Nanobody design against a Neorhizobium alkalisoli PAS domain protein

The target is a PAS domain-containing protein from Neorhizobium alkalisoli, possibly just one domain of it. The site combines a helical face, where hydrophobic side chains lie among charged ones, with a neighbouring short helix and a loop bearing methionine and proline.

Target sequence: MGIQAIFQPDLSQLGMYAFDVCANKLIGDSAFANIHGLPVDKAANGLSIEFIINRIVDGDRERTAKEVHTAILTGAFIQSQFRVKTESGELKHVGWFGRCLHDADGMPTQFTGGVFDQSKGFVGRH

Starting nanobody: EVQLVESGGGLVQAGGSLRLSCVASGITIEDSLLAWYRQPPGNERDWVATILEDKTNYADSVKGRFTVSRDNAKNTLYLQMNSLEPEDTATYYCWDGKNLIWGQGTLVTVSS

The predicted pose of the binder on its target:
């Protein structure tokens, strides 16, 4: 163990996103799209937050929606994870992090951060 | 049952006013991020206005003419629309970002 049992995300798989909170429009780069199993053009043109949330498996969906809403309200940094079910029924483990920026009047504006394929970033305990 | 129901749409002359209501049931809206969207005939749904607590933001095309507000005691979101133009013709939807639900929409038609 290097005695540091470090789980490092595979940074070649890091996807970036920006979510315009008022417009309910999320744009993600190609890595974001690939991690979510989405067409790259669809992520680039914009997605609603419920489109993203609804792709999450039932067991993770309500918790993740609540985490996002709380992060919007508070502006606090958040790091969490959820599972997405592919069309073949395979589960992908997605880690994510972000923070919602607020303007000078306290209105939420941009929620930005990254996603990564958690299964590829964790090479077993050991 | 959880739902949002819009009302108050109708036919109105250009320059006129309407107030839309969106009543929530099965949930409370007090701490929700709430918004109005509109879908003009044959077009995509466009953002109109957002309210969180007492803070509001508006699309440029409606600033100064539309006012979003809410009444937590009545569990209701409002959109006051003044100085209506034919380009405001659309189906108007309310949205609750906490619960990720949409209303069914109410049609506003502005005649010249």
């Amino acid at each position: 163990m290097g005695i540091q049992a470090i789980f490092q995300p595979d940074l070649s798989q890091l996807g970036m996103y920006a979510f315009d909170v008022c417009a309910n429009k999320l744009i993600g780069d190609s890595a974001f799209a690939n991690i979510h199993g989405l067409p790259v053009d669809k992520a680039a043109n914009g997605l609603s937050i419920e489109f993203i949330i609804n792709r999450i498996v039932d067991g993770d969906r309500e918790r993740t929606a609540k985490e996002v809403h709380t992060a919007i309200l508070t502006g606090a940094f958040i790091q969490s994870q959820f599972r997405v079910k592919t069309e073949s029924g395979e589960l992908k483990h997605v880690g994510w992090f972000g923070r919602c920026l607020h303007d000078a009047d306290g209105m939420p504006t941009q929620f930005t951060g990254g996603v990564f394929d958690q299964s590829k970033g964790f090479v077993g305990r050991h | 049952e959880v739902q949002l129901v819009e009302s108050g749409g109708g036919l109105v002359q250009a320059g006129g006013s309407l107030r839309l209501s969106c009543v929530a049931s099965g949930i409370t809206i007090e701490d929700s991020l709430l918004a109005w969207y509109r879908q003009p005939p044959g077009n995509e749904r466009d953002w109109v206005a957002t309210i969180l607590e007492d803070k509001t933001n508006y699309a440029d095309s409606v600033k100064g003419r539309f006012t979003v507000s809410r009444d937590n005691a009545k569990n209701t979101l409002y959109l006051q629309m003044n100085s209506l133009e034919p380009e405001d013709t659309a189906t108007y939807y309310c949205w609750d970002g906490k619960n990720l639900i949409w209303g069914q929409g109410t049609l506003v038609t502005v005649s010249s």

Numbering runs sequentially along each chain and follows no antibody scheme. All structures are computed rather than measured, as is every verdict on whether a change strengthens, weakens or maintains binding.

In the starting model, the nanobody's framework residues Tyr37 and Trp47 and its CDR2 Thr50 hydrogen-bond to the backbone of target Cys22, while CDR3 lies across the helical face. Each design modifies the baseline, meaning the best design so far. Residues belong to the nanobody unless marked as the target's.

1. Leu33→Tyr in CDR1, with Asp54→Gly and Lys55→Arg in CDR2, gives a poorer predicted binder. Tyr33 adds hydrogen bonds to the backbone of target Val21 and Cys22, and Arg55 bonds to that of target Gly106 but leaves target Asp105. Position 54 has no stable partner either way, and Leu100 loses target Glu50. These contacts do not readily explain the loss.

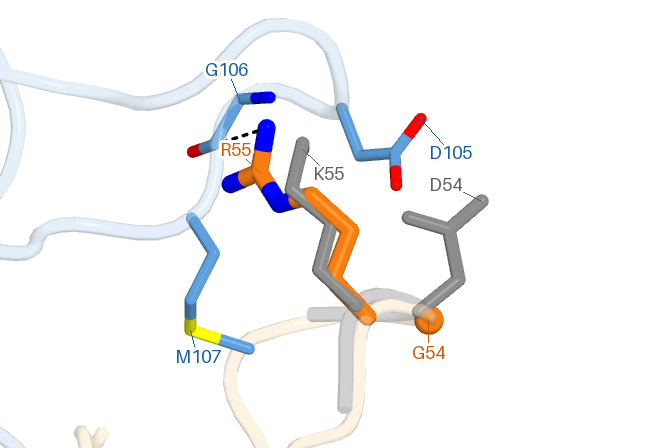
Lys55→Arg and Asp54→Gly near target Asp105, Gly106 and Met107, with old side chains gray, new ones orange and target residues blue. In every panel, a dashed line is a polar contact in that particular model; the text follows the consensus of the predictions, so the two can differ.

2. Leu33→Tyr, with Gly97→Leu and Asn99→Tyr in CDR3, brings a large predicted gain and becomes the baseline. Where glycine only grazed target His69, Leu97 rests against target His69 and Ile72. Tyr33 keeps target Val21, adds target Pro108 and makes a backbone hydrogen bond with target His69, while Tyr99 brushes target Lys66. Added hydrophobic burial plausibly outweighs the loss of Trp47's hydrogen bond, though no single change can take the credit.

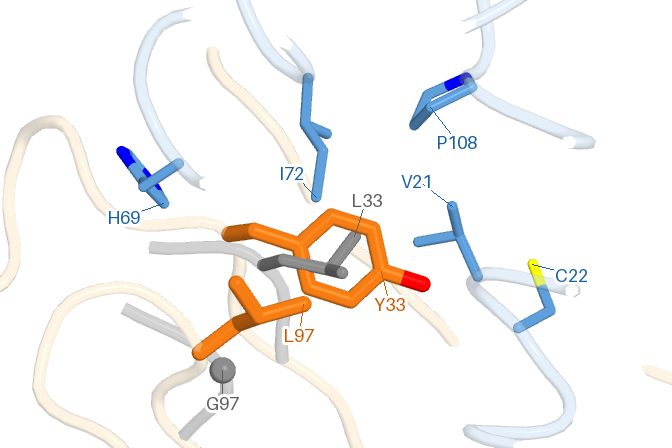
Leu33→Tyr and Gly97→Leu with target Val21, His69, Ile72 and Pro108.

3. Asp31→Asn in CDR1 and Asn57→Gly in CDR2 rank better, and both are carried forward. Position 31 stays marginal to target His69, and Gly57 has less contact with target Met107 than asparagine had. Leu100 picks up target Glu50 while Lys55 lets go of target Met107, leaving no obvious reason for the gain.

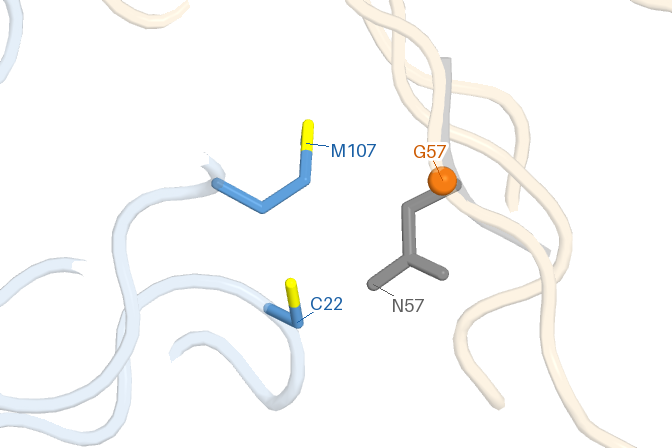
Asn57→Gly beside target Cys22 and Met107.

4. Ser32→Gly, Thr50→Tyr and Leu100→Gly, one in each CDR, come out far behind in the prediction. The complex cannot be modelled reliably, so only the old contacts guide us. Leu100 lay against target Glu50, Ile53 and Ala65, and Thr50 against target Met107. Lost packing, crowding by tyrosine or looser loops could each contribute.

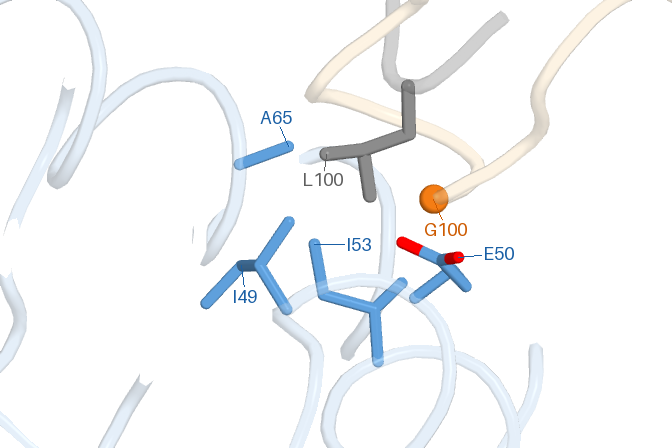
Leu100→Gly with target Ile49, Glu50, Ile53 and Ala65.

5. Lys55→Arg with Leu97→Ser is predicted to be strongly deleterious, and no dependable binding geometry emerges. Lys55 touched target Gly106, while Leu97 covered target His69 and Ile72. I suspect the small, polar serine cannot replace that cover, but the two changes are not separated.

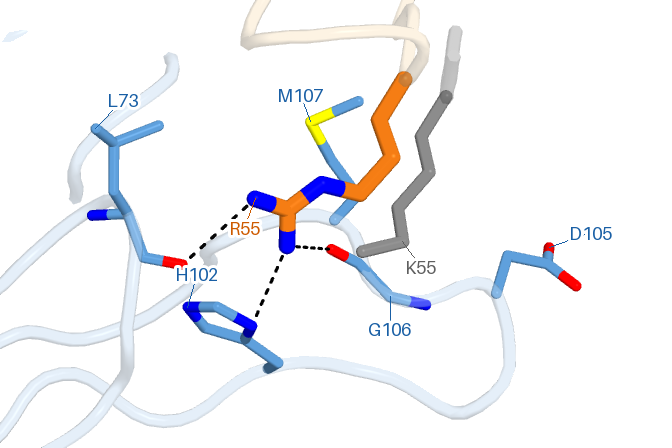
Lys55→Arg near target Asp105, Gly106 and Met107.

6. Ser32→Asp, Thr56→Phe in CDR2 and Lys98→Phe in CDR3 rank worse. Positions 32 and 56 still only skim target His69 and Met107, respectively. Phe98 keeps lysine's contact with target His69 and adds target Lys66, so no lost contact accounts for the result.

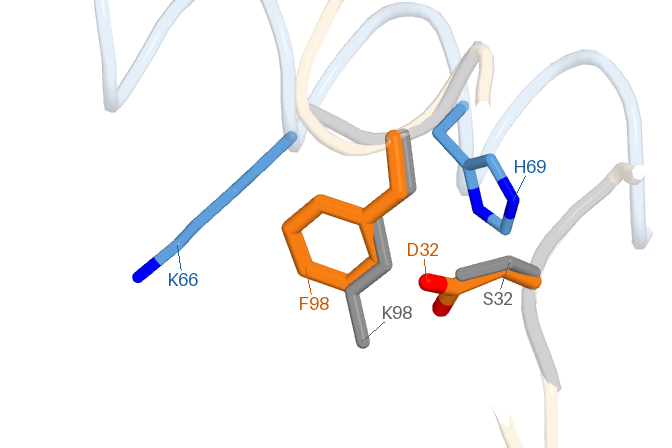
Lys98→Phe and Ser32→Asp with target Lys66 and His69.

7. Glu53→Ile and Gly57→Ile, both in CDR2, produce a large predicted loss, leaving the nanobody's placement uncertain. Glu53 leaned on target Leu73, and Gly57 sat at the edge of target Met107. Two β-branched side chains may distort the loop, but that is conjecture.

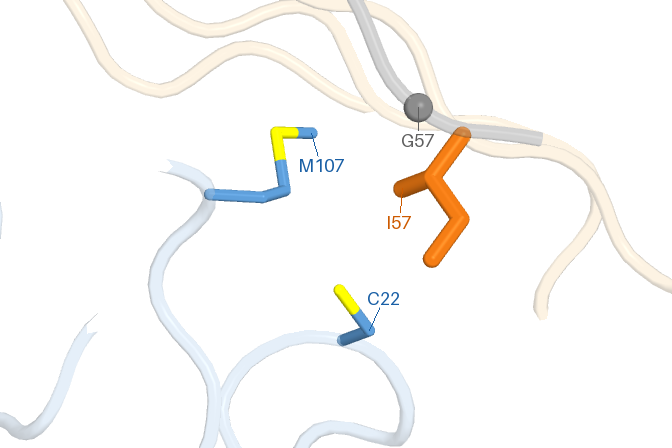
Gly57→Ile beside target Cys22 and Met107.

8. Tyr33→Arg and Lys98→Ile make a much poorer predicted binder, with no trustworthy model of the complex. Tyr33 lay against target Val21 and Pro108, a nonpolar patch that probably suits a charged arginine badly. Replacing Lys98 may also disturb its packing with target His69.

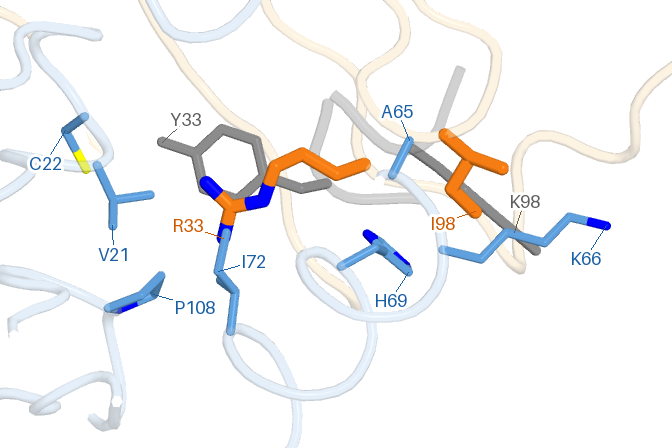
Tyr33→Arg and Lys98→Ile with target Val21, Lys66, His69 and Pro108.

9. Ser32→Thr, Thr56→Leu, Gly57→Tyr and Lys98→Asn rank far worse. Yet Thr32 gains a hydrogen bond to target His69, which Asn98 still touches, and Tyr57 bonds to the backbone of target Asp105 and Gly106. Leu56 and Lys55 slip away from that target loop, but the contacts hardly explain so large a drop.

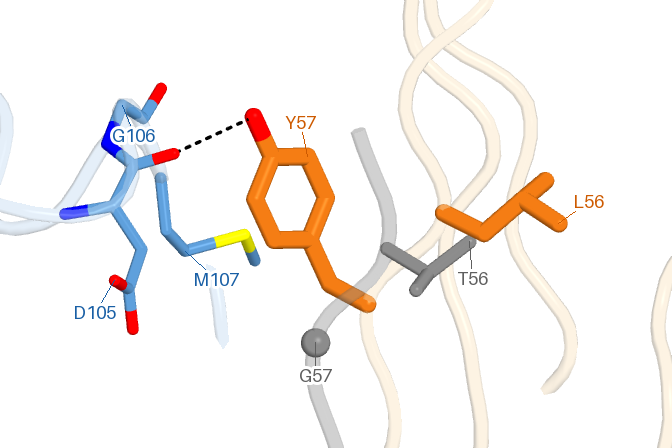
Gly57→Tyr and Thr56→Leu near target Asp105, Gly106 and Met107.

10. With Ser32→Arg, Tyr33→Leu, Leu97→Thr and Leu100→Ile, the design falls far behind in the prediction and has no well-defined docking. Ser32 was peripheral, but the others covered target Val21, Pro108 and the helical face. Shrinking or reshaping them together probably spoils the fit.

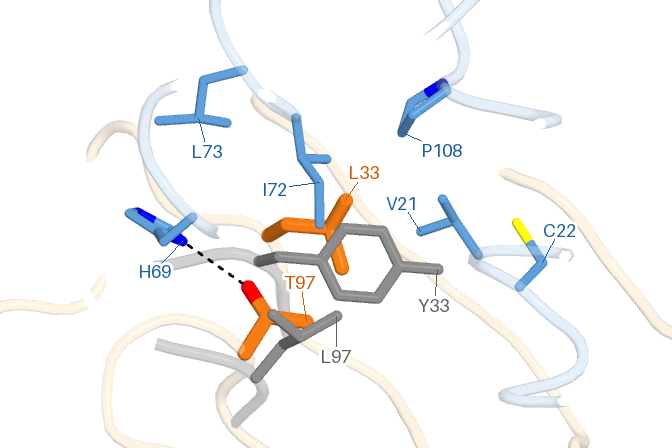
Tyr33→Leu and Leu97→Thr with target Val21, His69, Ile72 and Pro108.

11. Asn31→Tyr, Tyr33→His, Thr50→Asp and Leu97→Ile are predicted to be highly deleterious together. The new contacts cannot be read with confidence. Aspartate would put a charge beside target Met107, histidine offers target Val21 a more polar ring, and isoleucine alters the shape facing target His69 and Ile72. Any of these might matter.

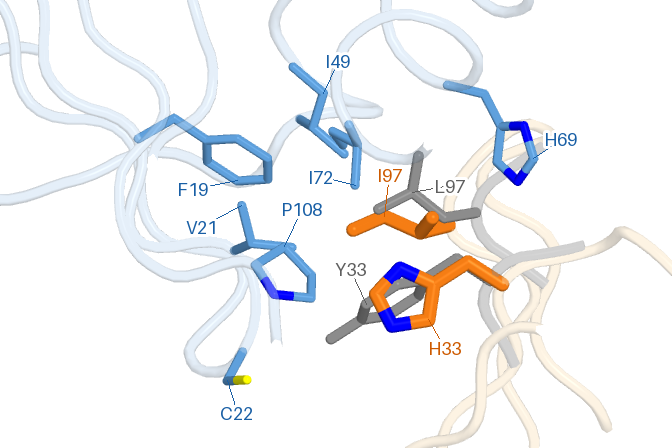
Tyr33→His and Leu97→Ile, overlaid on the earlier design's pose, with target Val21, His69, Ile72 and Pro108.

12. Ser32→Ala, Glu53→Leu, Lys98→Glu and Leu100→Ala give a better predicted binder, which becomes the baseline. Glu98 forms a salt bridge with target Lys66, where lysine offered a like charge, and the whole nanobody shifts. Position 53 moves from target Leu73 to target Met107 and Pro108, Ala100 trades leucine's partners for target Arg61, and Ala32 stays peripheral. Leu97 now meets target Ile53, Ala65 and His69. Tyr33 switches its hydrogen bonding to the backbone of target Val21, and Tyr37 to target Asn24. Charge pairing and hydrophobic packing may both help.

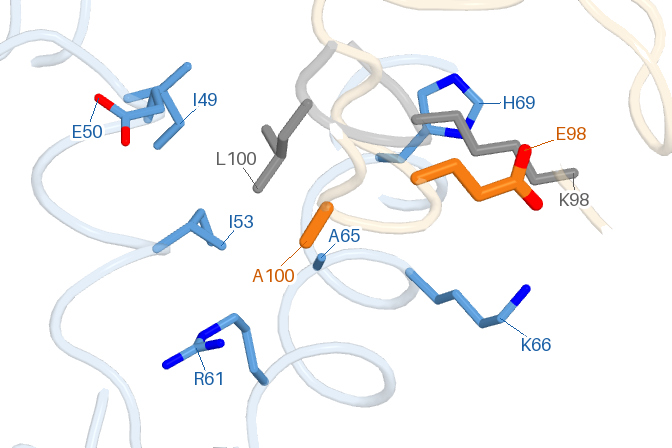
Lys98→Glu and Leu100→Ala with target Glu50, Ile53, Arg61, Lys66 and His69.

13. Leu97→Val and Ala100→Gln bring a steep predicted loss, without a credible bound arrangement. Valine may be too short to span target Ile53, Ala65 and His69, or glutamine may fit poorly where alanine met target Arg61.

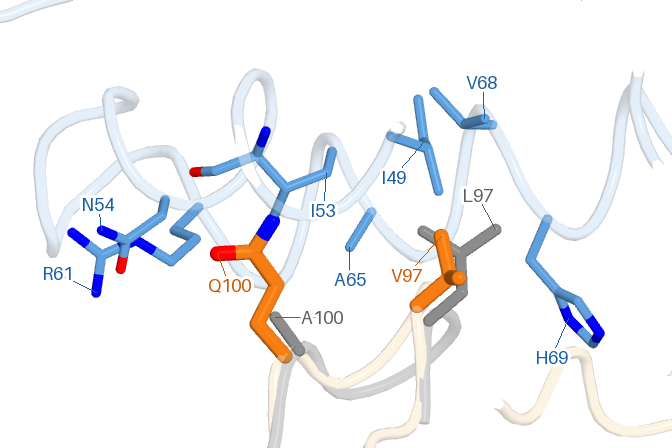
Leu97→Val and Ala100→Gln, overlaid on the earlier design's pose, with target Ile53, Arg61, Ala65 and His69.

14. Thr28→Ser in CDR1 with Lys55→Arg is predicted to be neutral, so the baseline stands. Position 28 remains without a lasting contact. Arg55 keeps target Cys22 and Met107 and adds salt bridges to target Asp103 and Asp105, which perhaps only repay the cost of taking those charges out of water.

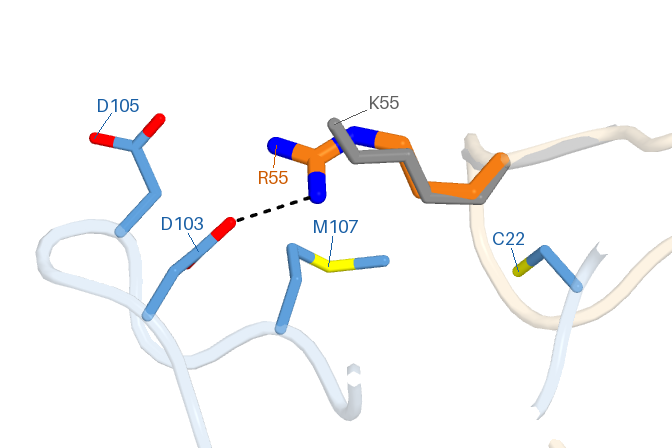
Lys55→Arg with target Cys22, Asp103, Asp105 and Met107.

15. Asn31→Phe and Gly57→Asp rank about level with the baseline and are not kept. Position 31 retains its backbone hydrogen bond with target His69, which need not depend on the side chain. Asp57 settles against target Cys22 and Ala23, making more contact than glycine did, for no net predicted benefit.

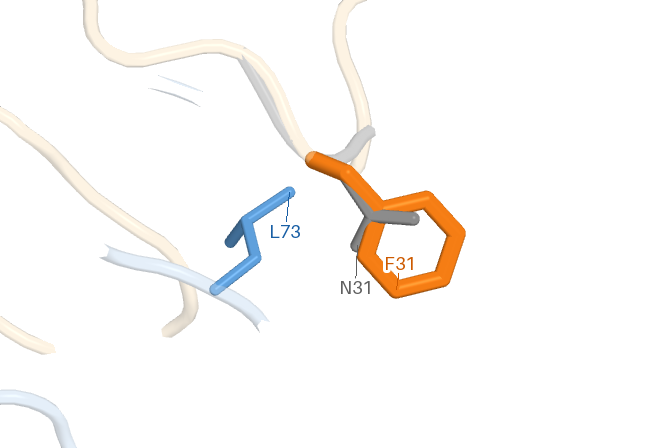
Asn31→Phe near target Leu73.

16. Asn31→Asp, Asp54→Ser, Glu98→Lys and Tyr99→Asn come out far behind in the prediction. Asp31 keeps the backbone bond, and Ser54 gives up only a glancing touch on target Met107. Target Lys66, however, loses both its salt bridge to Glu98 and its hydrogen bond and packing with Tyr99. The nanobody shifts, breaking Tyr37's bond to target Asn24. The weakened hold on target Lys66 is a likely contributor.

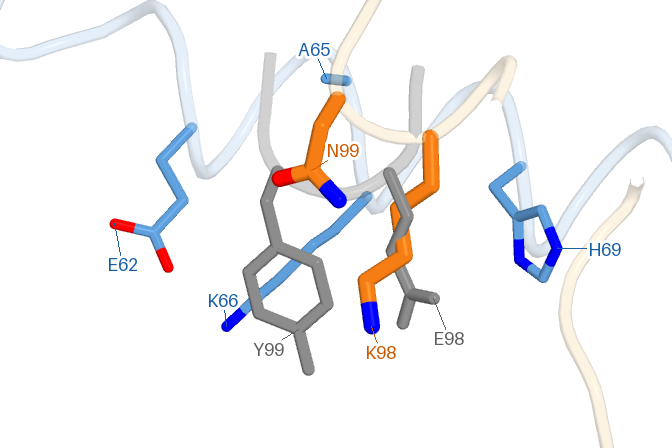
Glu98→Lys and Tyr99→Asn with target Glu62, Ala65, Lys66 and His69.

17. Thr50→Pro, Lys55→Tyr, Thr56→Lys and Tyr99→Ile rank far worse, and the model settles on no clear orientation. Isoleucine cannot reproduce Tyr99's hydrogen bond to target Lys66, and tyrosine may not fit where Lys55 met target Cys22 and Met107. Both threonines made little contact, although proline could deform the base of CDR2.

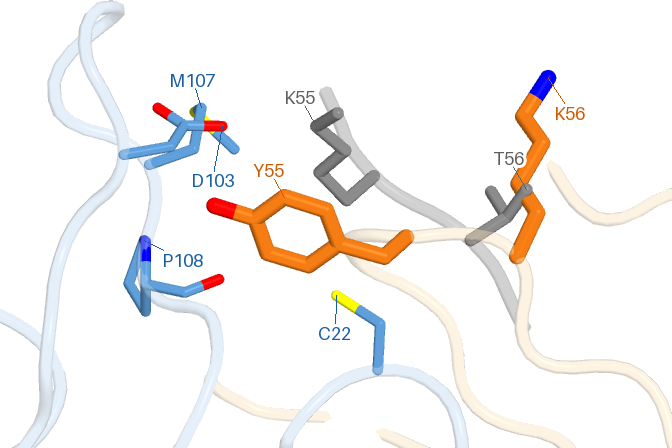
Lys55→Tyr and Thr56→Lys, overlaid on the earlier design's pose, with target Cys22, Asp103, Met107 and Pro108.

18. Asp54→Tyr, Leu97→Phe and Tyr99→Phe yield a poorer predicted binder. Tyr54 gains packing against target Met107, and Phe97 reaches target Ile49, Val68 and Ile72 but leaves target His69. Phe99 still lies along target Lys66 but lacks the hydroxyl to bond with it. The extra hydrophobic contact apparently fails to make up for these losses.

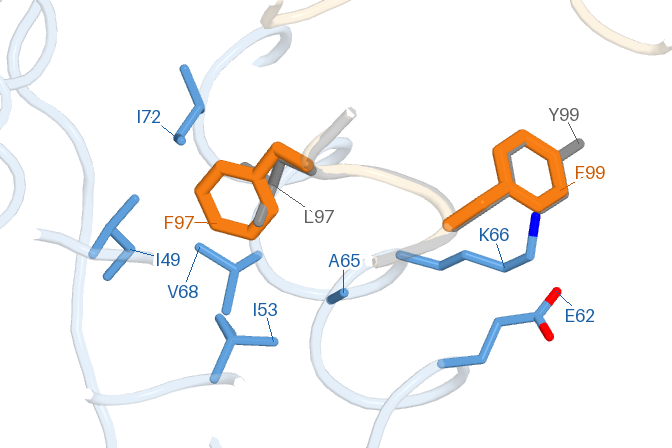
Leu97→Phe and Tyr99→Phe with target Ile49, Ile53, Lys66, Val68 and Ile72.

The best overall is design 12, a far better predicted binder than the start, with a confidently modelled interface. It carries Asp31→Asn, Ser32→Ala, Leu33→Tyr, Glu53→Leu, Asn57→Gly, Gly97→Leu, Lys98→Glu, Asn99→Tyr and Leu100→Ala.

Final nanobody: EVQLVESGGGLVQAGGSLRLSCVASGITIENAYLAWYRQPPGNERDWVATILLDKTGYADSVKGRFTVSRDNAKNTLYLQMNSLEPEDTATYYCWDLEYAIWGQGTLVTVSS

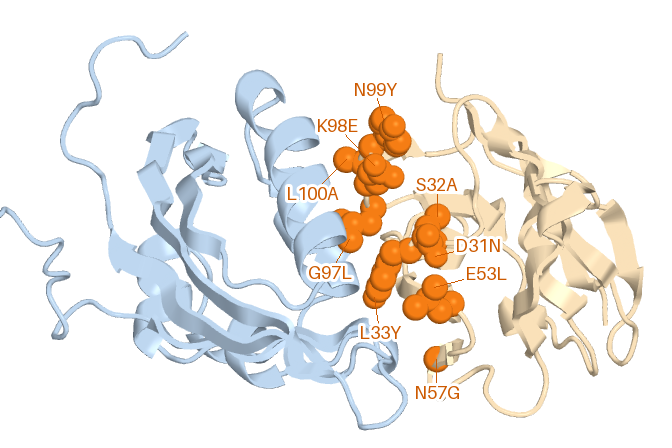
The final complex, with the target pale blue, the nanobody pale orange and side chains that differ from the start as orange spheres.

Because every design combines changes, the preferences at single positions are inferences. On the helical face, the predictions favor leucine at 97 against target Ile53, Ala65 and His69, alongside Trp95 on target Ile49, Glu50 and Ile53. They also favor an acidic residue at 98 and a hydrogen-bonding aromatic at 99, both engaging target Lys66, with alanine sufficient at 100. Across the rest of the site, they favor tyrosine at 33 on target Val21 and Ile49, the framework aromatics Tyr37 and Trp47 around target Asn24, and leucines at 52 and 53 on the target's Met107–Pro108 loop.

The predictions disfavor designs that replace Leu97 with a polar, β-branched or aromatic side chain, swap out Tyr33, or give up the polar bonds to target Lys66. Extra hydrogen bonds or salt bridges from positions 55 and 57 come with no predicted gain, so a busier interface is not in itself a reason to expect tighter binding.